The target is the YadA-like C-terminal membrane anchor of a trimeric autotransporter adhesin from Enterobacteriaceae. The site lies across a sheet of β-strands, where small glycine and alanine residues sit among larger side chains such as leucine, valine, phenylalanine, tyrosine and tryptophan.

Target sequence: MKQRLDKTERRLNAGIAGVTALASIPYVPGSTFSYGIGGGNYRDGNALAAGVQFRTSASTNVRVNVSWDSAGNSAAGVGFAGGW

The starting design is a 70-residue minibinder with three helices: SEEEVEEMAEDLLEQAEDNIENRGIARSMVINALRPFLAVLRALEEYGMEPIEMMIEAVEIVLAELEANQ

A model of the two together, with the target as the first chain:
């Protein structure tokens, strides 16, 4: 029981670090194409993320991100934004 | 162009090294994050976007550098 809880906690901490890393990519505003790397730490977990962001029209863009965490898991994200 | 790819690779390497030095992120984690990123970029390559093709080349350069200096 305790071993499973400790393993689960490590996986959760790593996952949170992964989300933190995805959120930390410092994309360059105003660029037609932007890229970056972000990192994250949470308790005993850490992670790194990388991504690209590109403009799909004068008022829209798309972002694609991937992360790898200290528990050995990867995550991916896709975002789309528009404005006027 | 080949100069633009090299500049992208240098910028990515600088960002990766900053995370290693300033956040305590292991070099192996950087390598393991860039591999799935490269896989996603290769999936996007089929749409013929030049910046994606340049990013693939830049990531390959960075991976080669990091693996050589482990």
């Amino acid at each position: 029981m305790k071993q499973r809880l400790d393993k689960t906690e490590r996986r959760l901490n790593a996952g949170i670090a992964g989300v933190t890393a995805l959120a930390s990519i410092p994309y360059v505003p105003g660029s037609t194409f932007s890229y970056g790397i972000g990192g994250g730490n949470y308790r005993d977990g850490n992670a790194l993320a990388a991504g690209v962001q590109f403009r799909t029209s004068a008022s829209t863009n798309v972002r694609v991100n991937v992360s790898w965490d200290s528990a050995g898991n990867s995550a991916a994200g896709v975002g789309f934004a528009g404005g006027w | 162009s080949e100069e633009e790819v090299e500049e992208m690779a240098e910028d990515l390497l600088e960002q990766a090294e900053d995370n290693i030095e300033n956040r305590g992120i292991a070099r192996s984690m950087v390598i393991n994050a860039l591999r799935p990123f490269l896989a996603v970029l290769r999936a996007l390559e089929e749409y013929g976007m030049e910046p994606i093709e340049m990013m693939i080349e830049a990531v390959e350069i960075v991976l080669a550098e990091l693996e050589a200096n482990q």

All structures and effects on binding described here are computed predictions rather than measurements. Each round alters the current lead, the best design so far. Residues belong to the binder unless identified as the target's.

## Round 1: Asp11 and Arg23

Two changes fall in helix 1: aspartate 11 to serine and arginine 23 to histidine. Asp11 hydrogen-bonds to target Tyr35, and Arg23 to the backbone of target Gly39. The pair is predicted to be neutral, so the starting design remains the current lead. Ser11 touches target Tyr35 without the hydrogen bond, while His23 bonds to target Asn41 instead. Losses and gains may cancel, or neither may matter much.

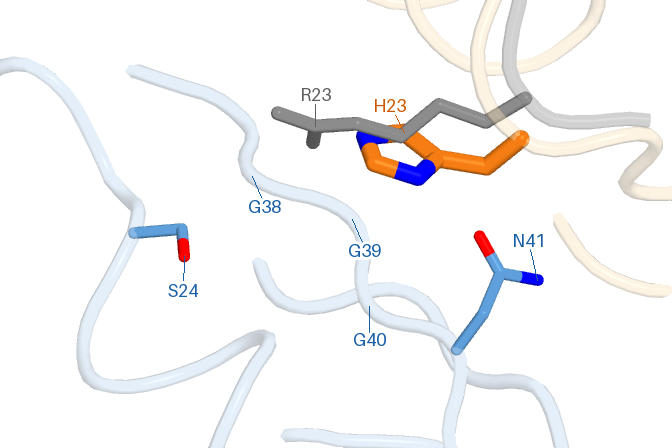
Arginine 23 to histidine near target Gly39 and Asn41, with the old side chain gray, the new one orange and target residues blue. Only one of the repeated predictions is pictured each time, with dashes for its possible hydrogen bonds; the text goes by what most predictions agree on, which may be fewer bonds.

## Round 2: Ala33 and Pro36

In helix 2, the changes are alanine 33 to valine and proline 36 to glutamine. Ala33 rests on target Leu48, and Pro36 on target Val66. Predicted affinity is higher, and both changes are kept.

Val33 reaches target Leu48, Ala49, Ser67 and Trp68, and Gln36 meets target Val66, Trp68 and Ser74, although Arg23 leaves target Gly39. Valine may fill space that alanine leaves empty, and removing proline may steady the helix, but their contributions cannot be separated.

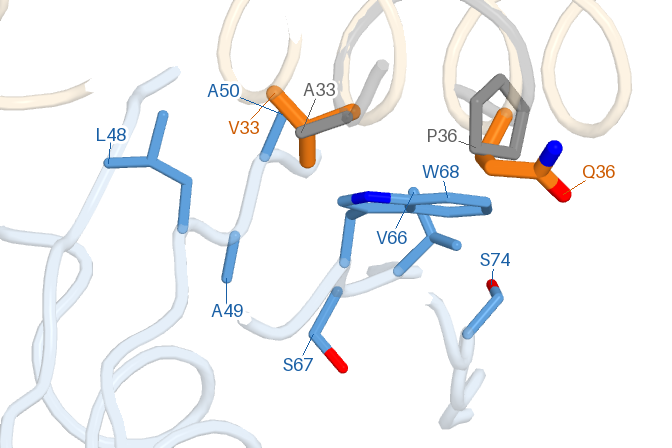
Alanine 33 to valine and proline 36 to glutamine, with target Leu48, Val66 and Trp68.

## Round 3: Gln36 and Met55

This round changes glutamine 36 to tryptophan and methionine 55 to tyrosine. Gln36 touches target Val66, Trp68 and Ser74; Met55, in helix 3, touches target Phe33, Tyr35 and Val52. Predicted affinity is far lower, and the pair is discarded. The binder can no longer be placed reliably, so crowding by either ring is only a conjecture.

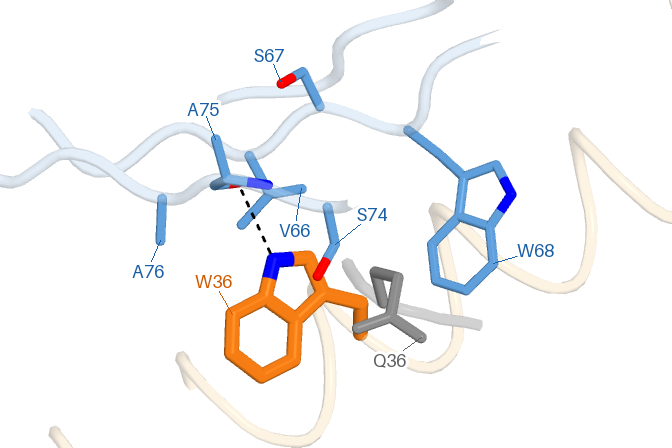
Glutamine 36 to tryptophan, with target Val66, Trp68 and Ser74.

## Round 4: Phe37 and Pro51

Next come phenylalanine 37 to tyrosine and proline 51 to aspartate. Phe37 covers target Ala50, Gly51, Val52 and Val66, while Pro51 meets target Phe33. Predicted affinity is about the same, and the current lead stands. Both replacements keep those contacts, and Tyr37 adds a hydrogen bond to the backbone of target Gly51. That bond may merely repay the cost of removing water from the hydroxyl.

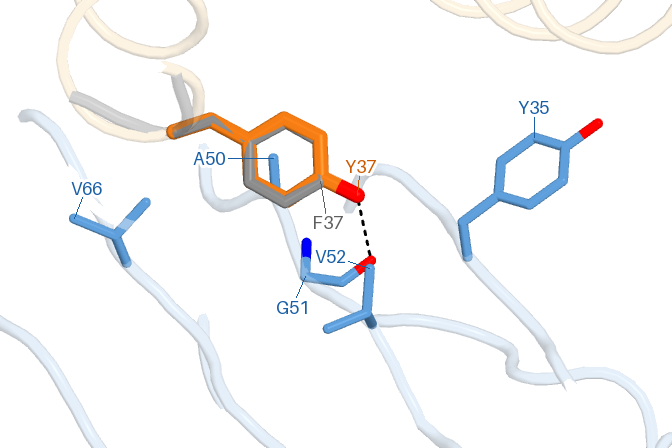
Phenylalanine 37 to tyrosine, with target Ala50, Gly51, Val52 and Val66.

## Round 5: Asn19

The single change is asparagine 19 to histidine, at a helix 1 position that only grazes target Leu48. It is predicted to be beneficial and joins the current lead. His19 settles against that leucine, probably because its ring offers more surface than the small amide.

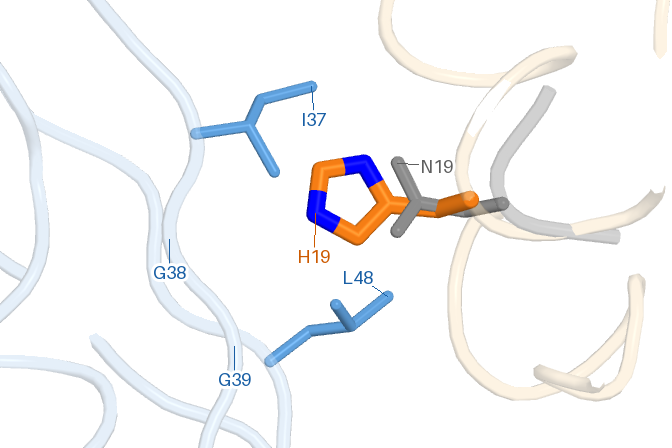
Asparagine 19 to histidine, with target Gly39 and Leu48.

## Round 6: Met49

Changing methionine 49 to leucine alters a loop residue that lies against target Phe54. The effect is predicted to be neutral, so methionine stays. Leu49 makes the same contact, suggesting that either hydrophobic side chain serves.

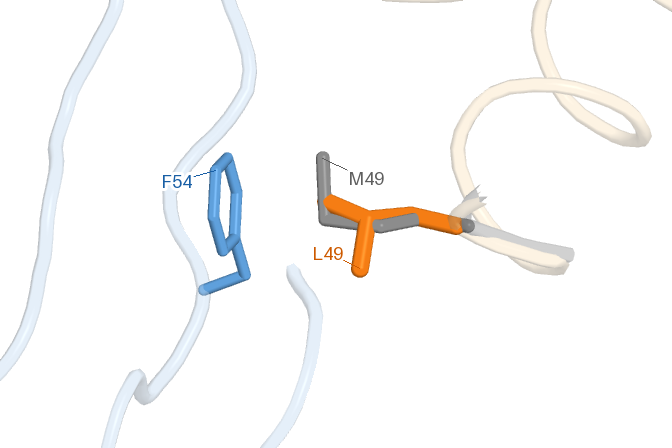
Methionine 49 to leucine, with target Phe54.

## Round 7: Val40 and Met55

Here valine 40 to tryptophan is paired with methionine 55 to phenylalanine. Val40, in helix 2, touches target Val66, and Met55 touches target Phe33, Tyr35 and Val52. The combination is predicted to be strongly deleterious and is dropped.

Trp40 meets target Val64 and Ala76 instead, Phe55 keeps methionine's partners, and Ile52 moves from target Phe33 to target Phe54. The added bulk may shift how the helices sit, though neither change can be blamed alone.

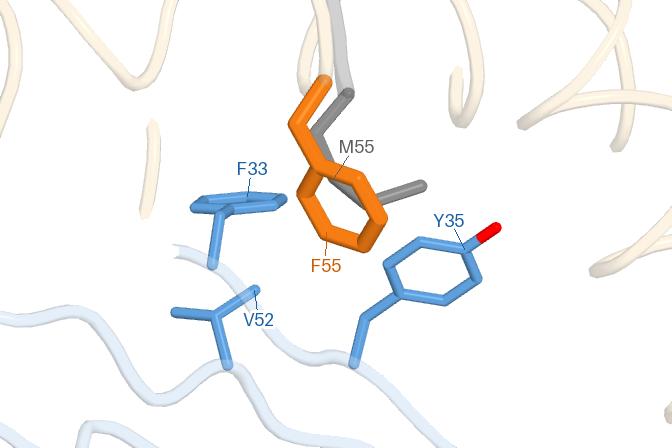
Methionine 55 to phenylalanine, with target Phe33, Tyr35 and Val52.

## Round 8: Leu44

The change is leucine 44 to alanine, where helix 2 contacts target Val64. Predicted affinity is lower, and leucine is retained. Ala44 has no consistent contact with the target, presumably because a methyl group cannot span the gap.

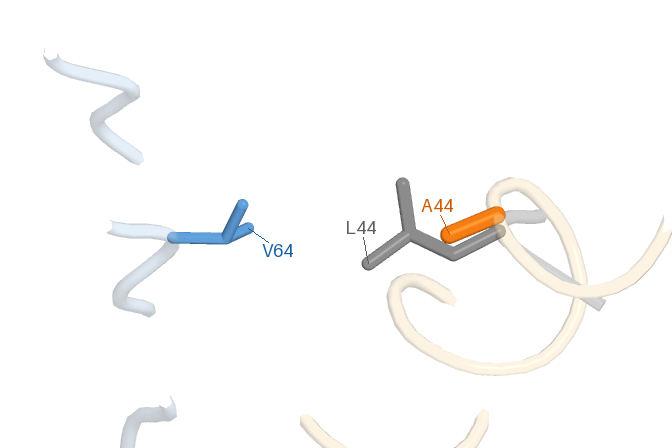
Leucine 44 to alanine, with target Val64.

## Round 9: Met29

Early in helix 2, Met29 lies against target Asn46, Ala47 and Asp69. Changing methionine 29 to tyrosine gives a much lower predicted affinity, and the current lead is unchanged. Tyr29 touches target Asn46 and Ser70 but loses the other partners. A rigid ring probably fits this spot less well than a flexible chain.

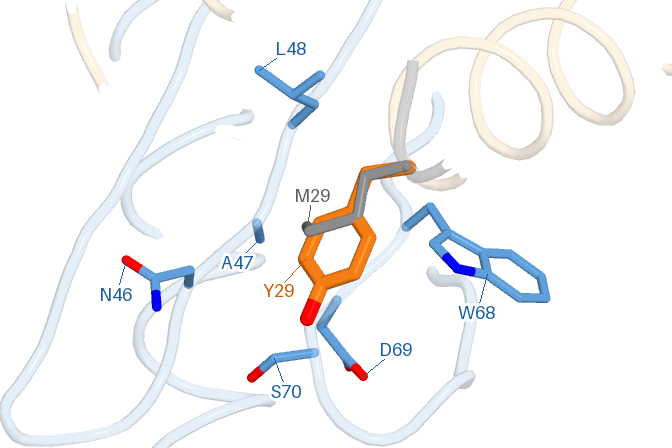
Methionine 29 to tyrosine, with target Asn46, Ala47, Asp69 and Ser70.

## Round 10: Met29 again

Methionine 29 to histidine replaces the same side chain beside target Asn46, Ala47 and Asp69. The change is predicted to be deleterious and is set aside. His29 contacts target Ala47, Leu48 and Trp68 and bonds to that tryptophan's backbone, but Leu12 loses target Tyr35 and Gln36 loses target Val66. Again a ring seems to fit less well, even with a new hydrogen bond.

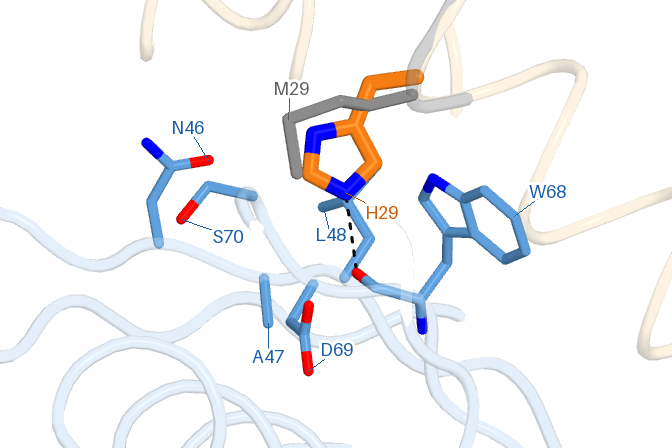
Methionine 29 to histidine, with target Ala47, Leu48 and Trp68.

## Round 11: Asp11

Aspartate 11 to tyrosine replaces a hydrogen-bond partner of target Tyr35. Predicted affinity hardly moves, and aspartate stays. Tyr11 leans on the target tyrosine without bonding to it, and nearby helix 1 contacts rearrange. Together with round 1, this suggests that the bond is dispensable.

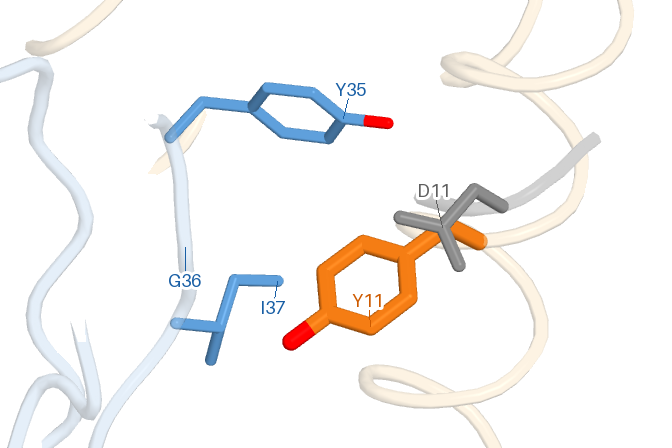
Aspartate 11 to tyrosine, with target Tyr35 and Ile37.

## Round 12: His19, Asn32, Gln36 and Phe37

Four changes come together: histidine 19 to phenylalanine, asparagine 32 to tyrosine, glutamine 36 to methionine and phenylalanine 37 to arginine. On the target, their main respective partners are Leu48, Trp68, the patch around Val66 and Trp68, and the strand from Ala50 to Val52. Predicted affinity is far lower, and none is kept. No dependable binding arrangement emerges. Placing a charged arginine on a nonpolar patch is a plausible cause, but it is not isolated.

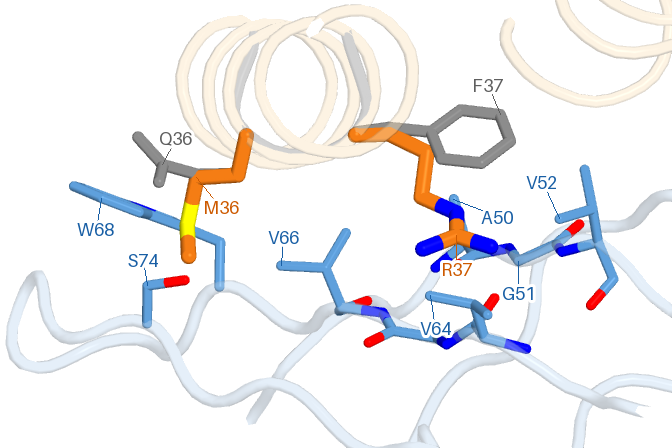
Phenylalanine 37 to arginine and glutamine 36 to methionine, overlaid on the earlier design's pose, with target Val52, Val66 and Trp68.

## Round 13: Asn32

Asparagine 32 to aspartate changes a helix 2 residue that touches target Trp68. It is predicted to be deleterious and is not adopted. Asp32 keeps the contact and even adds a hydrogen bond, so contacts do not explain the result. Partly burying a charge may cost more than the bond returns.

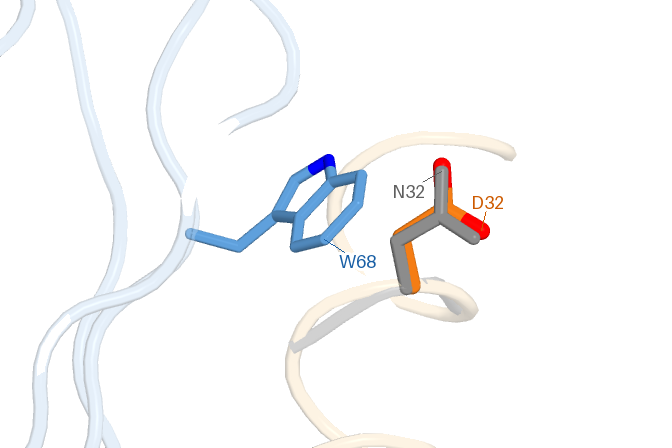
Asparagine 32 to aspartate, with target Trp68.

## Round 14: Glu4, Asp18, Ala26 and Asn32

The changes are glutamate 4 to valine, aspartate 18 to glutamate, alanine 26 to serine and asparagine 32 to serine. Only Asn32 has a regular partner, target Trp68; the others lie in helix 1 and the following loop. Predicted affinity is higher, and all four enter the current lead.

Ser32 still touches target Trp68, and the other three still lack lasting contacts. Elsewhere, Ile25 leaves target Leu48, while Arg23 meets target Gly39 and hydrogen-bonds to target Asn41 and the backbone of target Gly40. The benefit may therefore be indirect, and no single change can be credited.

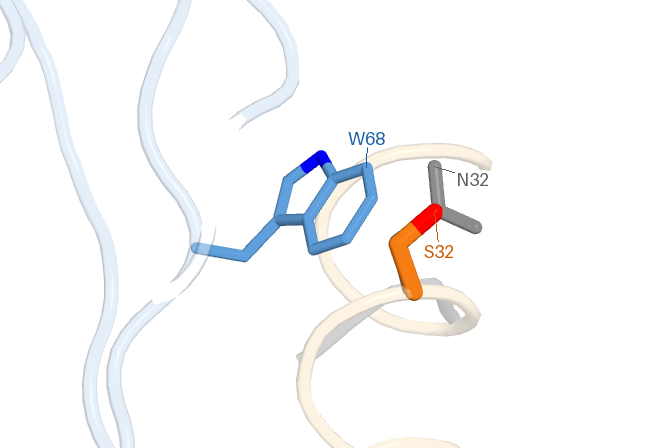
Asparagine 32 to serine, with target Trp68.

## Round 15: Val33, Val40, Leu41 and Ile52

This round combines valine 33 to serine, valine 40 to alanine, leucine 41 to asparagine and isoleucine 52 to valine. Val33 sits among target Leu48, Ala49, Val66, Ser67 and Trp68; the others touch target Val66, Val52 and Phe33, respectively. The set is predicted to be strongly deleterious and is rejected. The binder's position becomes uncertain, probably because so much nonpolar surface disappears at once.

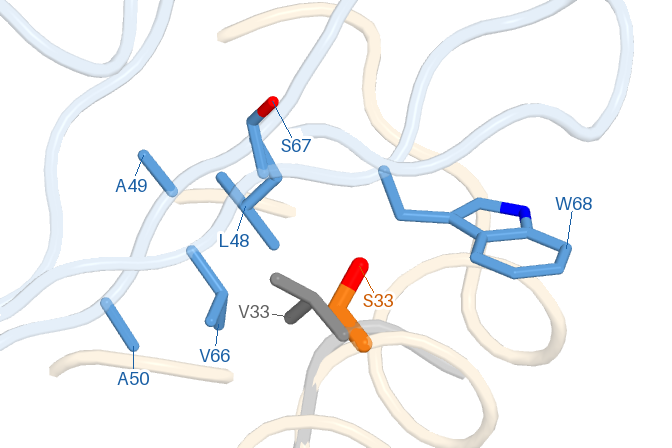
Valine 33 to serine, overlaid on the earlier design's pose, with target Leu48, Val66 and Trp68.

## Round 16: Ser32

Serine 32 to threonine adds a methyl group to a residue touching target Trp68. Predicted affinity is lower, so serine remains. Thr32 keeps the contact, but Gln36, one helical turn away, loses target Val66 and Ser74. The branched side chain may disturb the local fit.

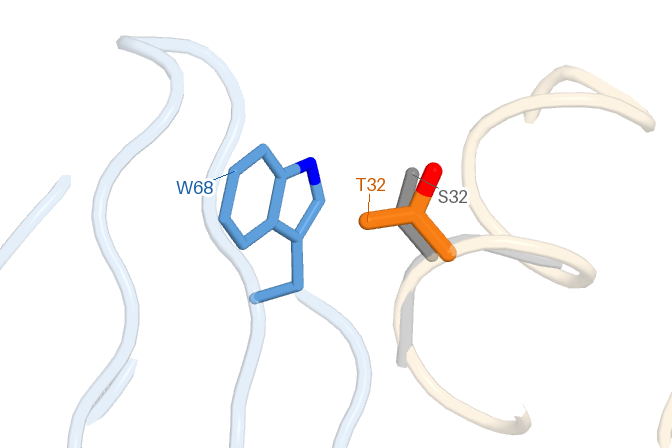
Serine 32 to threonine, with target Trp68.

## What the target wants

The best design comes from round 14 and also carries the changes from rounds 2 and 5. Its predicted affinity is far higher than the starting design's, and its interface is modelled with confidence.

Final sequence: SEEVVEEMAEDLLEQAEEHIENRGISRSMVISVLRQFLAVLRALEEYGMEPIEMMIEAVEIVLAELEANQ

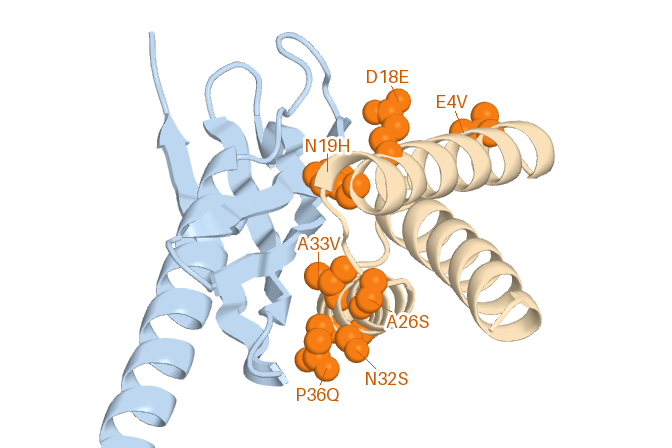
The final complex, with the target pale blue, the binder pale orange and side chains that differ from the start as orange spheres.

The predictions favor a largely hydrophobic face on helix 2, with Val33, Phe37, Val40, Leu41 and Leu44 covering the sheet around target Leu48, Val52, Val64 and Val66. Single changes give the clearest preferences: histidine over asparagine at binder position 19, flexible methionine over either ring tried at 29, and leucine's reach at 44. Beside target Trp68, the favored design has a small, uncharged serine at 32 and glutamine at 36.

On the flanks, helices 1 and 3 cover target Phe33, Tyr35 and Ile37, while Arg23 hydrogen-bonds around target Asn41. Binder position 11 appears tolerant, and 49 accepts leucine as well as methionine.

The predictions disfavor negative charge or threonine's branching at binder position 32, pairing tryptophan at 36 or 40 with an aromatic residue at 55, and making several hydrophobic contact residues smaller or more polar together. They give little reward for an extra hydrogen bond alone, and appear to favor nonpolar side chains sized to fit the sheet.